Side-chain changes in a nanobody against 4a-hydroxytetrahydrobiopterin dehydratase

The target is 4a-hydroxytetrahydrobiopterin dehydratase from Sphingomonas.

Target sequence: MDIPDGWAASADGKAIDKSFAFADFSEAFGFLTRVAMHAEKIDHHPEFTSVWNKVDFRLTSHDASGVTDRDAALARAIDKLAGQ

Starting nanobody, numbered sequentially: EVQLQESGGGLVQAGGSLRLSCAASGRISDIARMGWFRQAPGKEREFVAEIIWIGGRKYYADSVKGRFTISRDNAKNTVYLQMNSLKPEDTAVYYCAAKLWFARDYDYWGQGTQVTVSS

Structure prediction before any mutation:
């Protein structure tokens, strides 16, 4: 399974993590809204922390107790949404 | 820069408890996560627990779930590790560490504090 650039293994080894920053809260929240819509469409949802202009993600597949191709796919979608 | 200082290590009998503390200073606003790691003699350093600095979500290694609790005191910029039901295999040097926003790894580490659990 290929983990996208910029995503790192979590400290417990069960997830992949990445942080993003935006110009302000409005941009960060707009980005999160688009991520949420995509996550619902594919039925695979991230954990995240949103603080002002920053968002931190943790992606894992609870039914597998670890990282799967679904997490890698969501990671690629998140990267695309952040860059667009 | 972030500086971390651990305290609270010592000798304890199996079944006992200890509480470790990690005081953070410097550029605290840059911290995204705090964690505890441990290293036993002759072994690689291993993950113990992690707390997301804002919001306080917590993660644990399987070997300590139900026995250890990580927590934070925002007023003191201090993270704790409450260790209950200690076993001889918990014997190690325990390190506090900080991961900053956008870092790939934990880059800031304390000096370590020895925990010894006797049978």
């Amino acid at each position: 399974m290929d983990i996208p650039d910029g995503w790192a293994a979590s400290a417990d080894g069960k997830a992949i993590d990445k942080s993003f920053a935006f110009a302000d809260f409005s941009e960060a929240f707009g980005f999160l809204t688009r991520v949420a819509m995509h996550a619902e469409k594919i039925d695979h949802h991230p954990e995240f922390t949103s603080v002002w202009n920053k968002v931190d993600f943790r992606l894992t597949s609870h039914d597998a107790s670890g990282v799967t191709d679904r997490d890698a796919a969501l990671a690629r979608a998140i990267d695309k949404l952040a860059g667009q | 820069e972030v500086q971390l200082q651990e305290s609270g290590g010592g000798l304890v009998q199996a079944g006992g408890s200890l509480r470790l503390s990690c005081a953070a200073s410097g550029r605290i606003s840059d911290i995204a996560r705090m964690g505890w790691f441990r290293q036993a003699p002759g072994k690689e350093r291993e993950f113990v627990a992690e707390i997301i600095w804002i919001g306080g979500r917590k993660y644990y290694a399987d070997s300590v779930k139900g026995r250890f609790t990580i927590s934070r005191d925002n007023a003191k910029n201090t993270v704790y590790l409450q260790m209950n039901s200690l076993k001889p295999e918990d014997t190690a040097v325990y390190y506090c560490a900080a991961k900053l926003w956008f870092a790939r790894d934990y880059d800031y580490w304390g000096q370590g504090t020895q925990v010894t659990v006797s049978s």

All structures and binding outcomes here are computed predictions, with no experimental measurements behind them.

Changing alanine 32 to leucine in the binder's CDR1 is predicted to be highly favorable. Alanine makes no lasting contact, whereas leucine reaches target Asp56. Binder Trp101 also gains target Thr49 and Val51 while leaving Ser19. The longer side chain probably fills space against the target's strands, and it is carried forward.

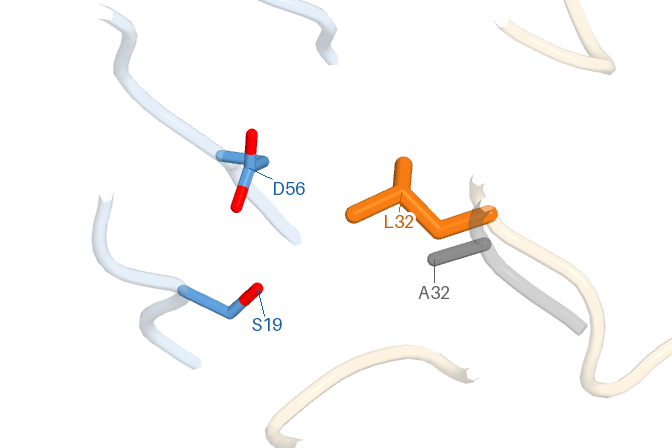
Alanine 32 to leucine near target Ser19 and Asp56, with the old side chain gray, the new one orange and target residues blue. Each close-up shows one of several predicted models, with close polar atoms joined by dashes; a bond that most other predictions lack is treated as absent in the text.

The candidate combining isoleucine 54 to alanine and tyrosine 59 to phenylalanine, both in CDR2, shows a gain in predicted affinity. Ile54 rests against target Val51, while alanine only grazes Val51 and Thr49. Phe59 gives up tyrosine's hydrogen bond to target Glu47 but keeps its ring against Arg58. These reduced contacts do not explain the gain, and neither change can be credited alone. Both are kept.

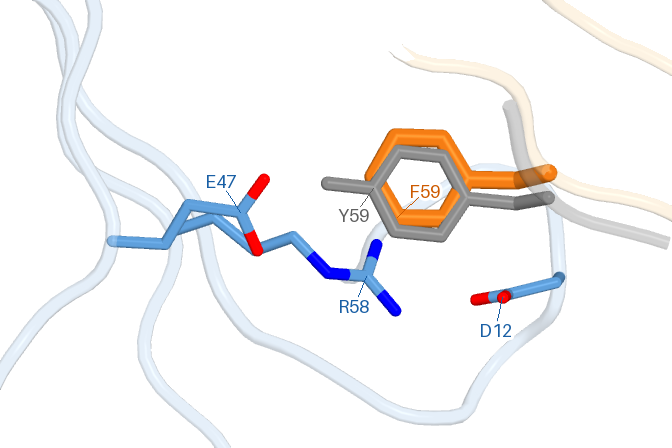
Tyrosine 59 to phenylalanine, with target Asp12, Glu47 and Arg58.

The sequence containing glutamate 50 to tryptophan in CDR2 is predicted to bind more loosely than the best design so far. Glutamate only brushes target Ala11; tryptophan hydrogen-bonds to Asp12 and lies against Asp12 and Arg58. Binder Phe59 loses its own contact with Arg58, however. Crowding or the loss of negative charge may outweigh the added contacts.

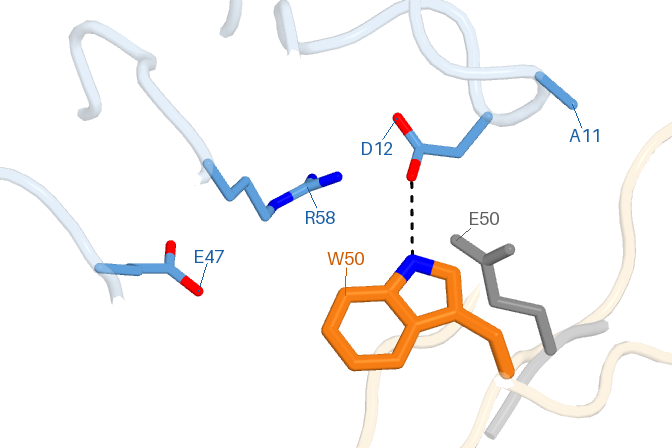
Glutamate 50 to tryptophan, with target Ala11, Asp12, Glu47 and Arg58.

With glutamate 50 changed to glutamine, predicted binding falls. Glutamine is similar in size but neutral, and makes only faint contact with target Ala11, Asp12 and Arg58. Both replacements remove a negative charge near Arg58, which suggests that the charge is useful. Glu50 stays.

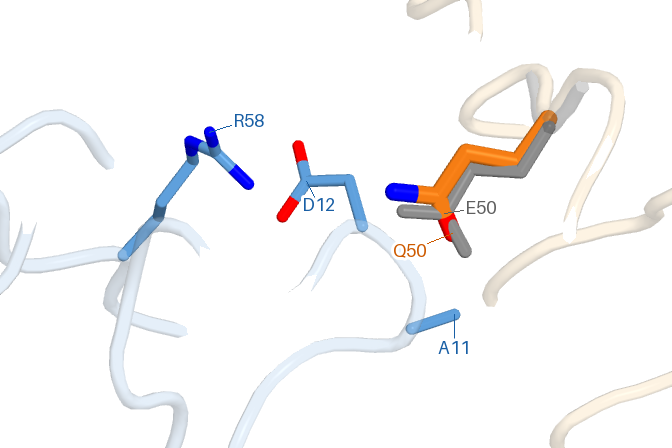
Glutamate 50 to glutamine, with target Ala11, Asp12 and Arg58.

The binder bearing isoleucine 52 to glycine in CDR2 is predicted to underperform the best design so far. Isoleucine sits against target Thr49, and glycine loses that contact. Salt bridges appear from binder Glu50 to target Arg58 and from binder Lys99 to target Asp17, but apparently do not offset the lost packing or added flexibility.

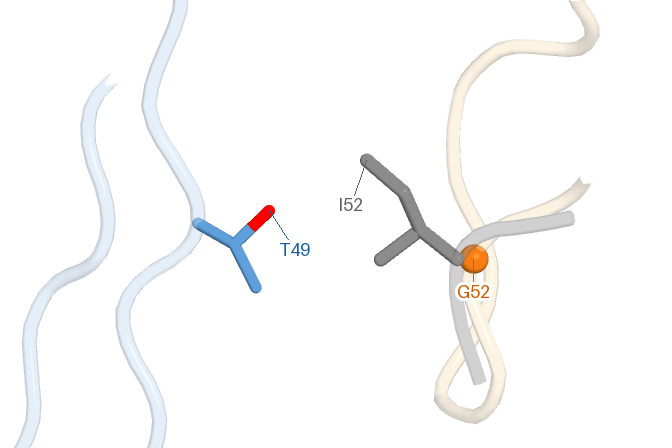
Isoleucine 52 to glycine, with target Thr49.

Arginine 57 to serine in CDR2, together with tryptophan 101 to serine in CDR3, sends predicted binding far below the best design so far. Arg57 forms a salt bridge with target Glu47, and Trp101 covers target Val51, Lys54, Val55 and Asp56. Serine offers neither the charge nor the broad surface. The candidate cannot be placed reliably on the target, and either change could be responsible.

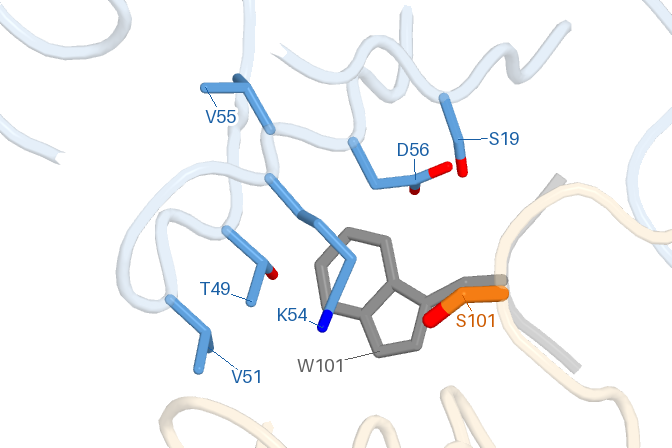
Tryptophan 101 to serine, laid onto the earlier design's pose, with target Ser19, Thr49, Val51, Lys54, Val55 and Asp56.

Pairing arginine 57 to proline with tyrosine 106 to histidine is predicted to be highly unfavorable. Proline loses the salt bridge to target Glu47 and may distort CDR2. In CDR3, either residue at position 106 only skims target Ala11. The contacts point toward position 57, although this pair does not isolate it.

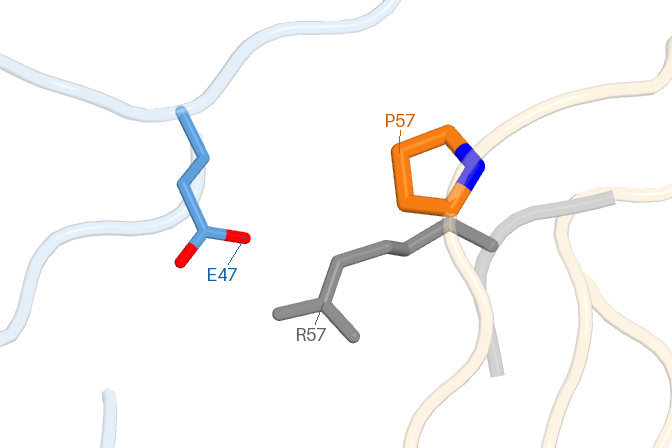
Arginine 57 to proline, with target Glu47.

The candidate with lysine 99 to leucine in CDR3 shows essentially no change in predicted affinity. Lysine has a marginal contact with target Asp17, and leucine has no persistent partner. The lysine seems to contribute little, and the change is not adopted.

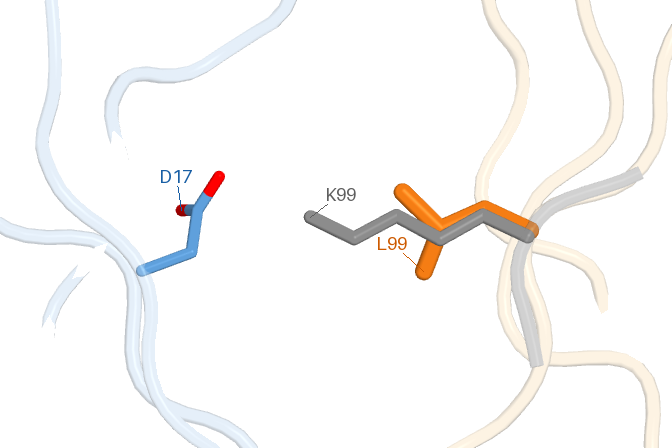
Lysine 99 to leucine, with target Asp17.

The sequence containing tryptophan 101 to phenylalanine and phenylalanine 102 to tyrosine is predicted to bind far more loosely. The smaller ring at 101 keeps target Val51, Lys54 and Asp56 but loses Val55. Phe102 contacts target Ser19, Phe20, Ala21 and Lys54, with a backbone hydrogen bond to Ser19; tyrosine retains only Ala21 and Lys54. CDR3 appears to fit the strands less closely, through either change or both.

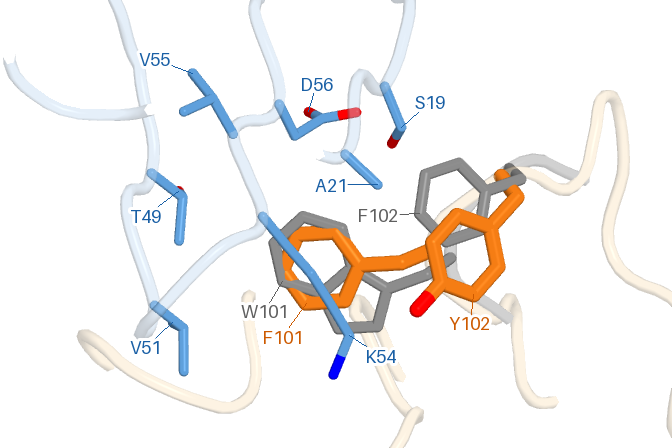
Tryptophan 101 to phenylalanine and phenylalanine 102 to tyrosine, with target Ser19, Ala21, Thr49, Val51, Lys54, Val55 and Asp56.

With phenylalanine 102 changed to glycine, predicted binding stays about level. Glycine loses the ring's contacts and the backbone hydrogen bond, leaving a light touch on target Ser19. The ring may therefore cost about as much to accommodate as it contributes. Glycine is not adopted.

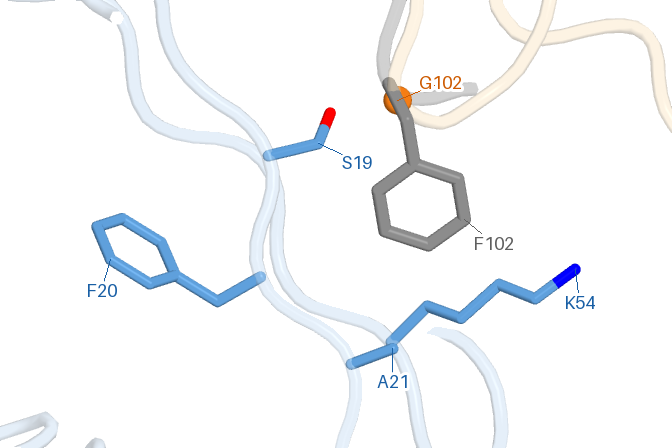
Phenylalanine 102 to glycine, with target Ser19, Phe20, Ala21 and Lys54.

The binder bearing phenylalanine 102 to leucine is predicted to outperform the best design so far. Leucine keeps the backbone hydrogen bond to target Ser19 and the packing against Phe20 and Ala21, but no longer leans on Ser19 or Lys54. Binder Trp101 now settles against Ser19. A smaller hydrophobic side chain may preserve the useful contacts while giving its neighbor room. Leu102 is carried forward.

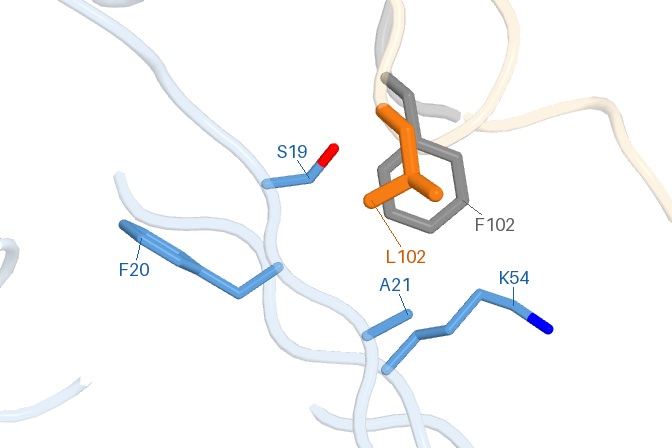
Phenylalanine 102 to leucine, with target Ser19, Phe20, Ala21 and Lys54.

Arginine 33 to proline in CDR1 brings predicted binding sharply down from the best design so far. Arginine forms salt bridges with both Asp17 and Asp56 of the target, and the proline candidate has no dependable bound model. Losing this charge pairing is a likely cause, though proline may also disturb the backbone.

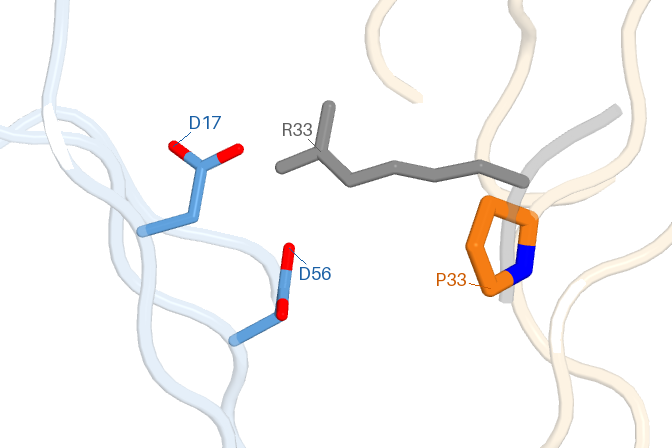
Arginine 33 to proline, with target Asp17 and Asp56.

Combining leucine 32 to threonine with tyrosine 106 to aspartate is predicted to be highly unfavorable. Beforehand, Leu32 rests on target Asp56 and Tyr106 grazes target Ala11; afterward, the binder's placement is uncertain. Threonine's shorter reach could matter, as could a new negative charge near an acidic part of the target, but the effects cannot be separated.

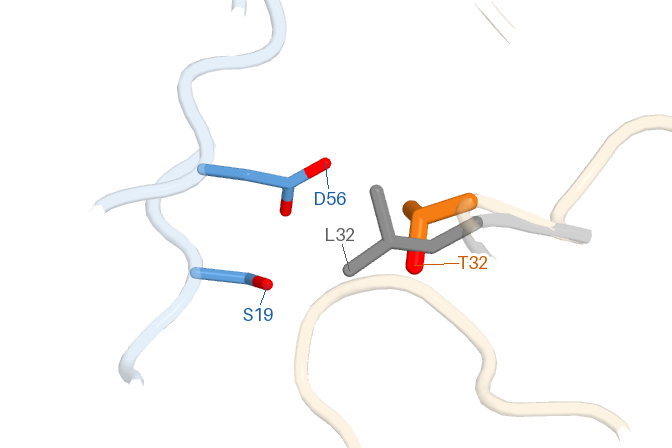
Leucine 32 to threonine, with target Ser19 and Asp56.

The candidate with leucine 32 to histidine shows a loss in predicted affinity. Histidine keeps the contact with target Asp56 and adds a hydrogen bond to it, but binder Leu102 loses its backbone hydrogen bond to target Ser19. Leucine's nonpolar shape seems to suit this site better than a polar ring, even beside an aspartate.

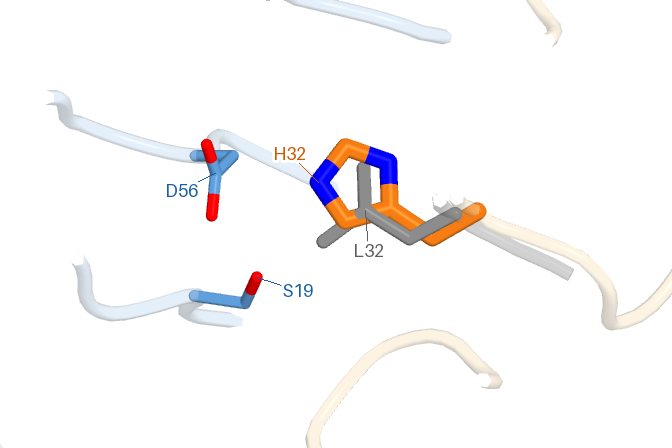
Leucine 32 to histidine, with target Ser19 and Asp56.

The sequence containing leucine 32 to asparagine and isoleucine 52 to histidine is predicted to bind more loosely. Asn32 replaces leucine's packing on target Asp56 with glancing contacts to Ser19 and Asp56. His52 trades a faint contact with target Thr49 for one with Asp56. The result fits a preference for nonpolar side chains, without showing which position matters more.

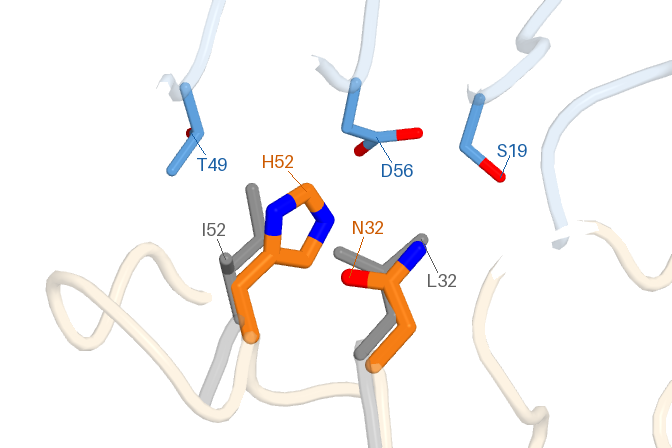
Leucine 32 to asparagine and isoleucine 52 to histidine, with target Ser19, Thr49 and Asp56.

With isoleucine 52 changed to valine, predicted binding stays about level. Isoleucine only brushes target Thr49 in the best design so far, while valine sits more firmly against it. Either branched hydrophobic residue appears to supply what glycine lacks. Ile52 is retained.

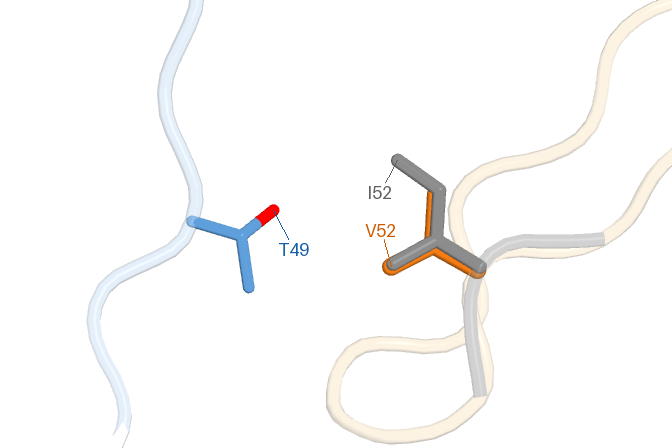
Isoleucine 52 to valine, with target Thr49.

The binder bearing leucine 102 to threonine is predicted to underperform the best design so far by a wide margin. Threonine loses the hydrogen bond to target Ser19 and the contacts with Phe20 and Ala21, and binder Trp101 also leaves Ser19. Since glycine matches phenylalanine here, lost bulk is unlikely to be the whole cause. Threonine's polarity or its branching near the backbone may unsettle the loop.

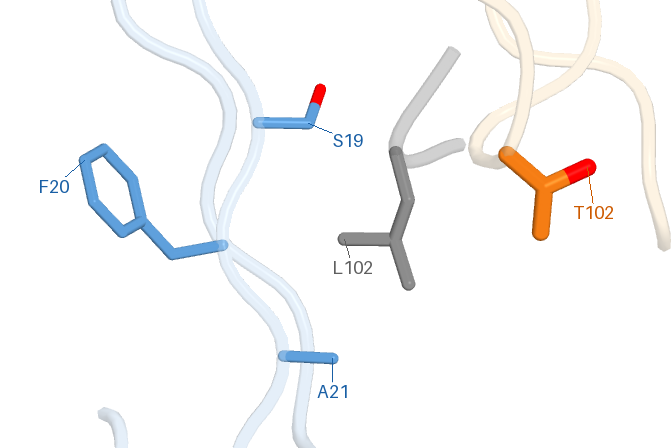
Leucine 102 to threonine, with target Ser19, Phe20 and Ala21.

Arginine 104 to phenylalanine in CDR3 leaves predicted binding roughly flat against the best design so far. Arginine contacts target Ala8, while phenylalanine spreads over Gly6, Trp7 and Ala8. Covering more of this loop brings no evident benefit, and Arg104 stays.

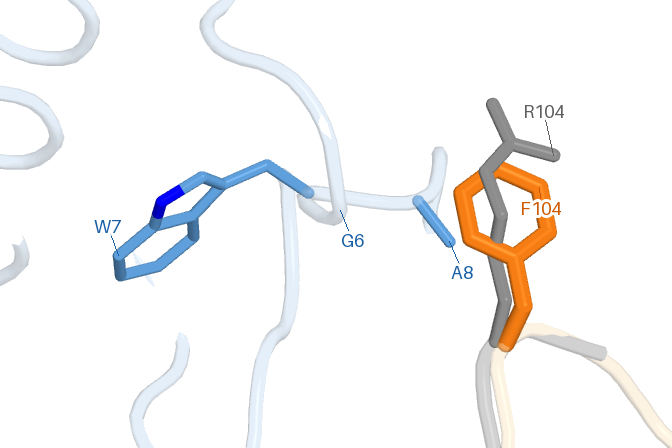
Arginine 104 to phenylalanine, with target Gly6, Trp7 and Ala8.

The best design overall carries alanine 32 to leucine, isoleucine 54 to alanine, tyrosine 59 to phenylalanine and phenylalanine 102 to leucine. It is predicted to bind far better than the starting nanobody, and its interface is modelled with confidence.

Final sequence: EVQLQESGGGLVQAGGSLRLSCAASGRISDILRMGWFRQAPGKEREFVAEIIWAGGRKFYADSVKGRFTISRDNAKNTVYLQMNSLKPEDTAVYYCAAKLWLARDYDYWGQGTQVTVSS

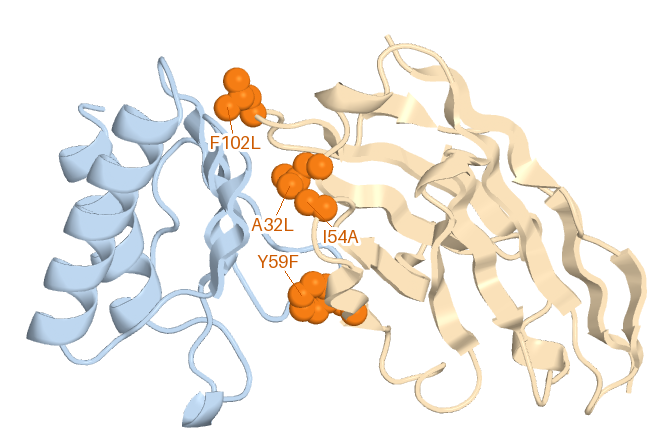
The final complex, with the target pale blue, the binder pale orange and side chains that differ from the start as orange spheres.

The predictions favor a binder that lays hydrophobic side chains across the target's strands and pairs with their charges. Binder Leu32 rests on target Asp56, and binder Trp101 spans target Ser19, Val51 and Lys54 through Asp56. At binder position 102, leucine is the best residue tried, meeting target Phe20 and Ala21 with a backbone hydrogen bond to Ser19. The favored charges are binder Arg33 against target Asp17 and Asp56, binder Arg57 against target Glu47, and binder Glu50 near target Arg58. Support for Arg57 and Trp101 comes only from paired changes, and binder Ala54 and Phe59 are likewise favored only as a pair. Position 52 accepts isoleucine or valine, while 99 and 104 tolerate the hydrophobic replacements tried.

The predictions disfavor proline in place of the salt-bridging arginines, neutral residues at 50, glycine at 52, smaller residues at 101, and polar residues in place of leucine at 32 or 102. Extra contacts or hydrogen bonds alone do not reliably raise predicted affinity, particularly when another binder residue loses its own contact in exchange.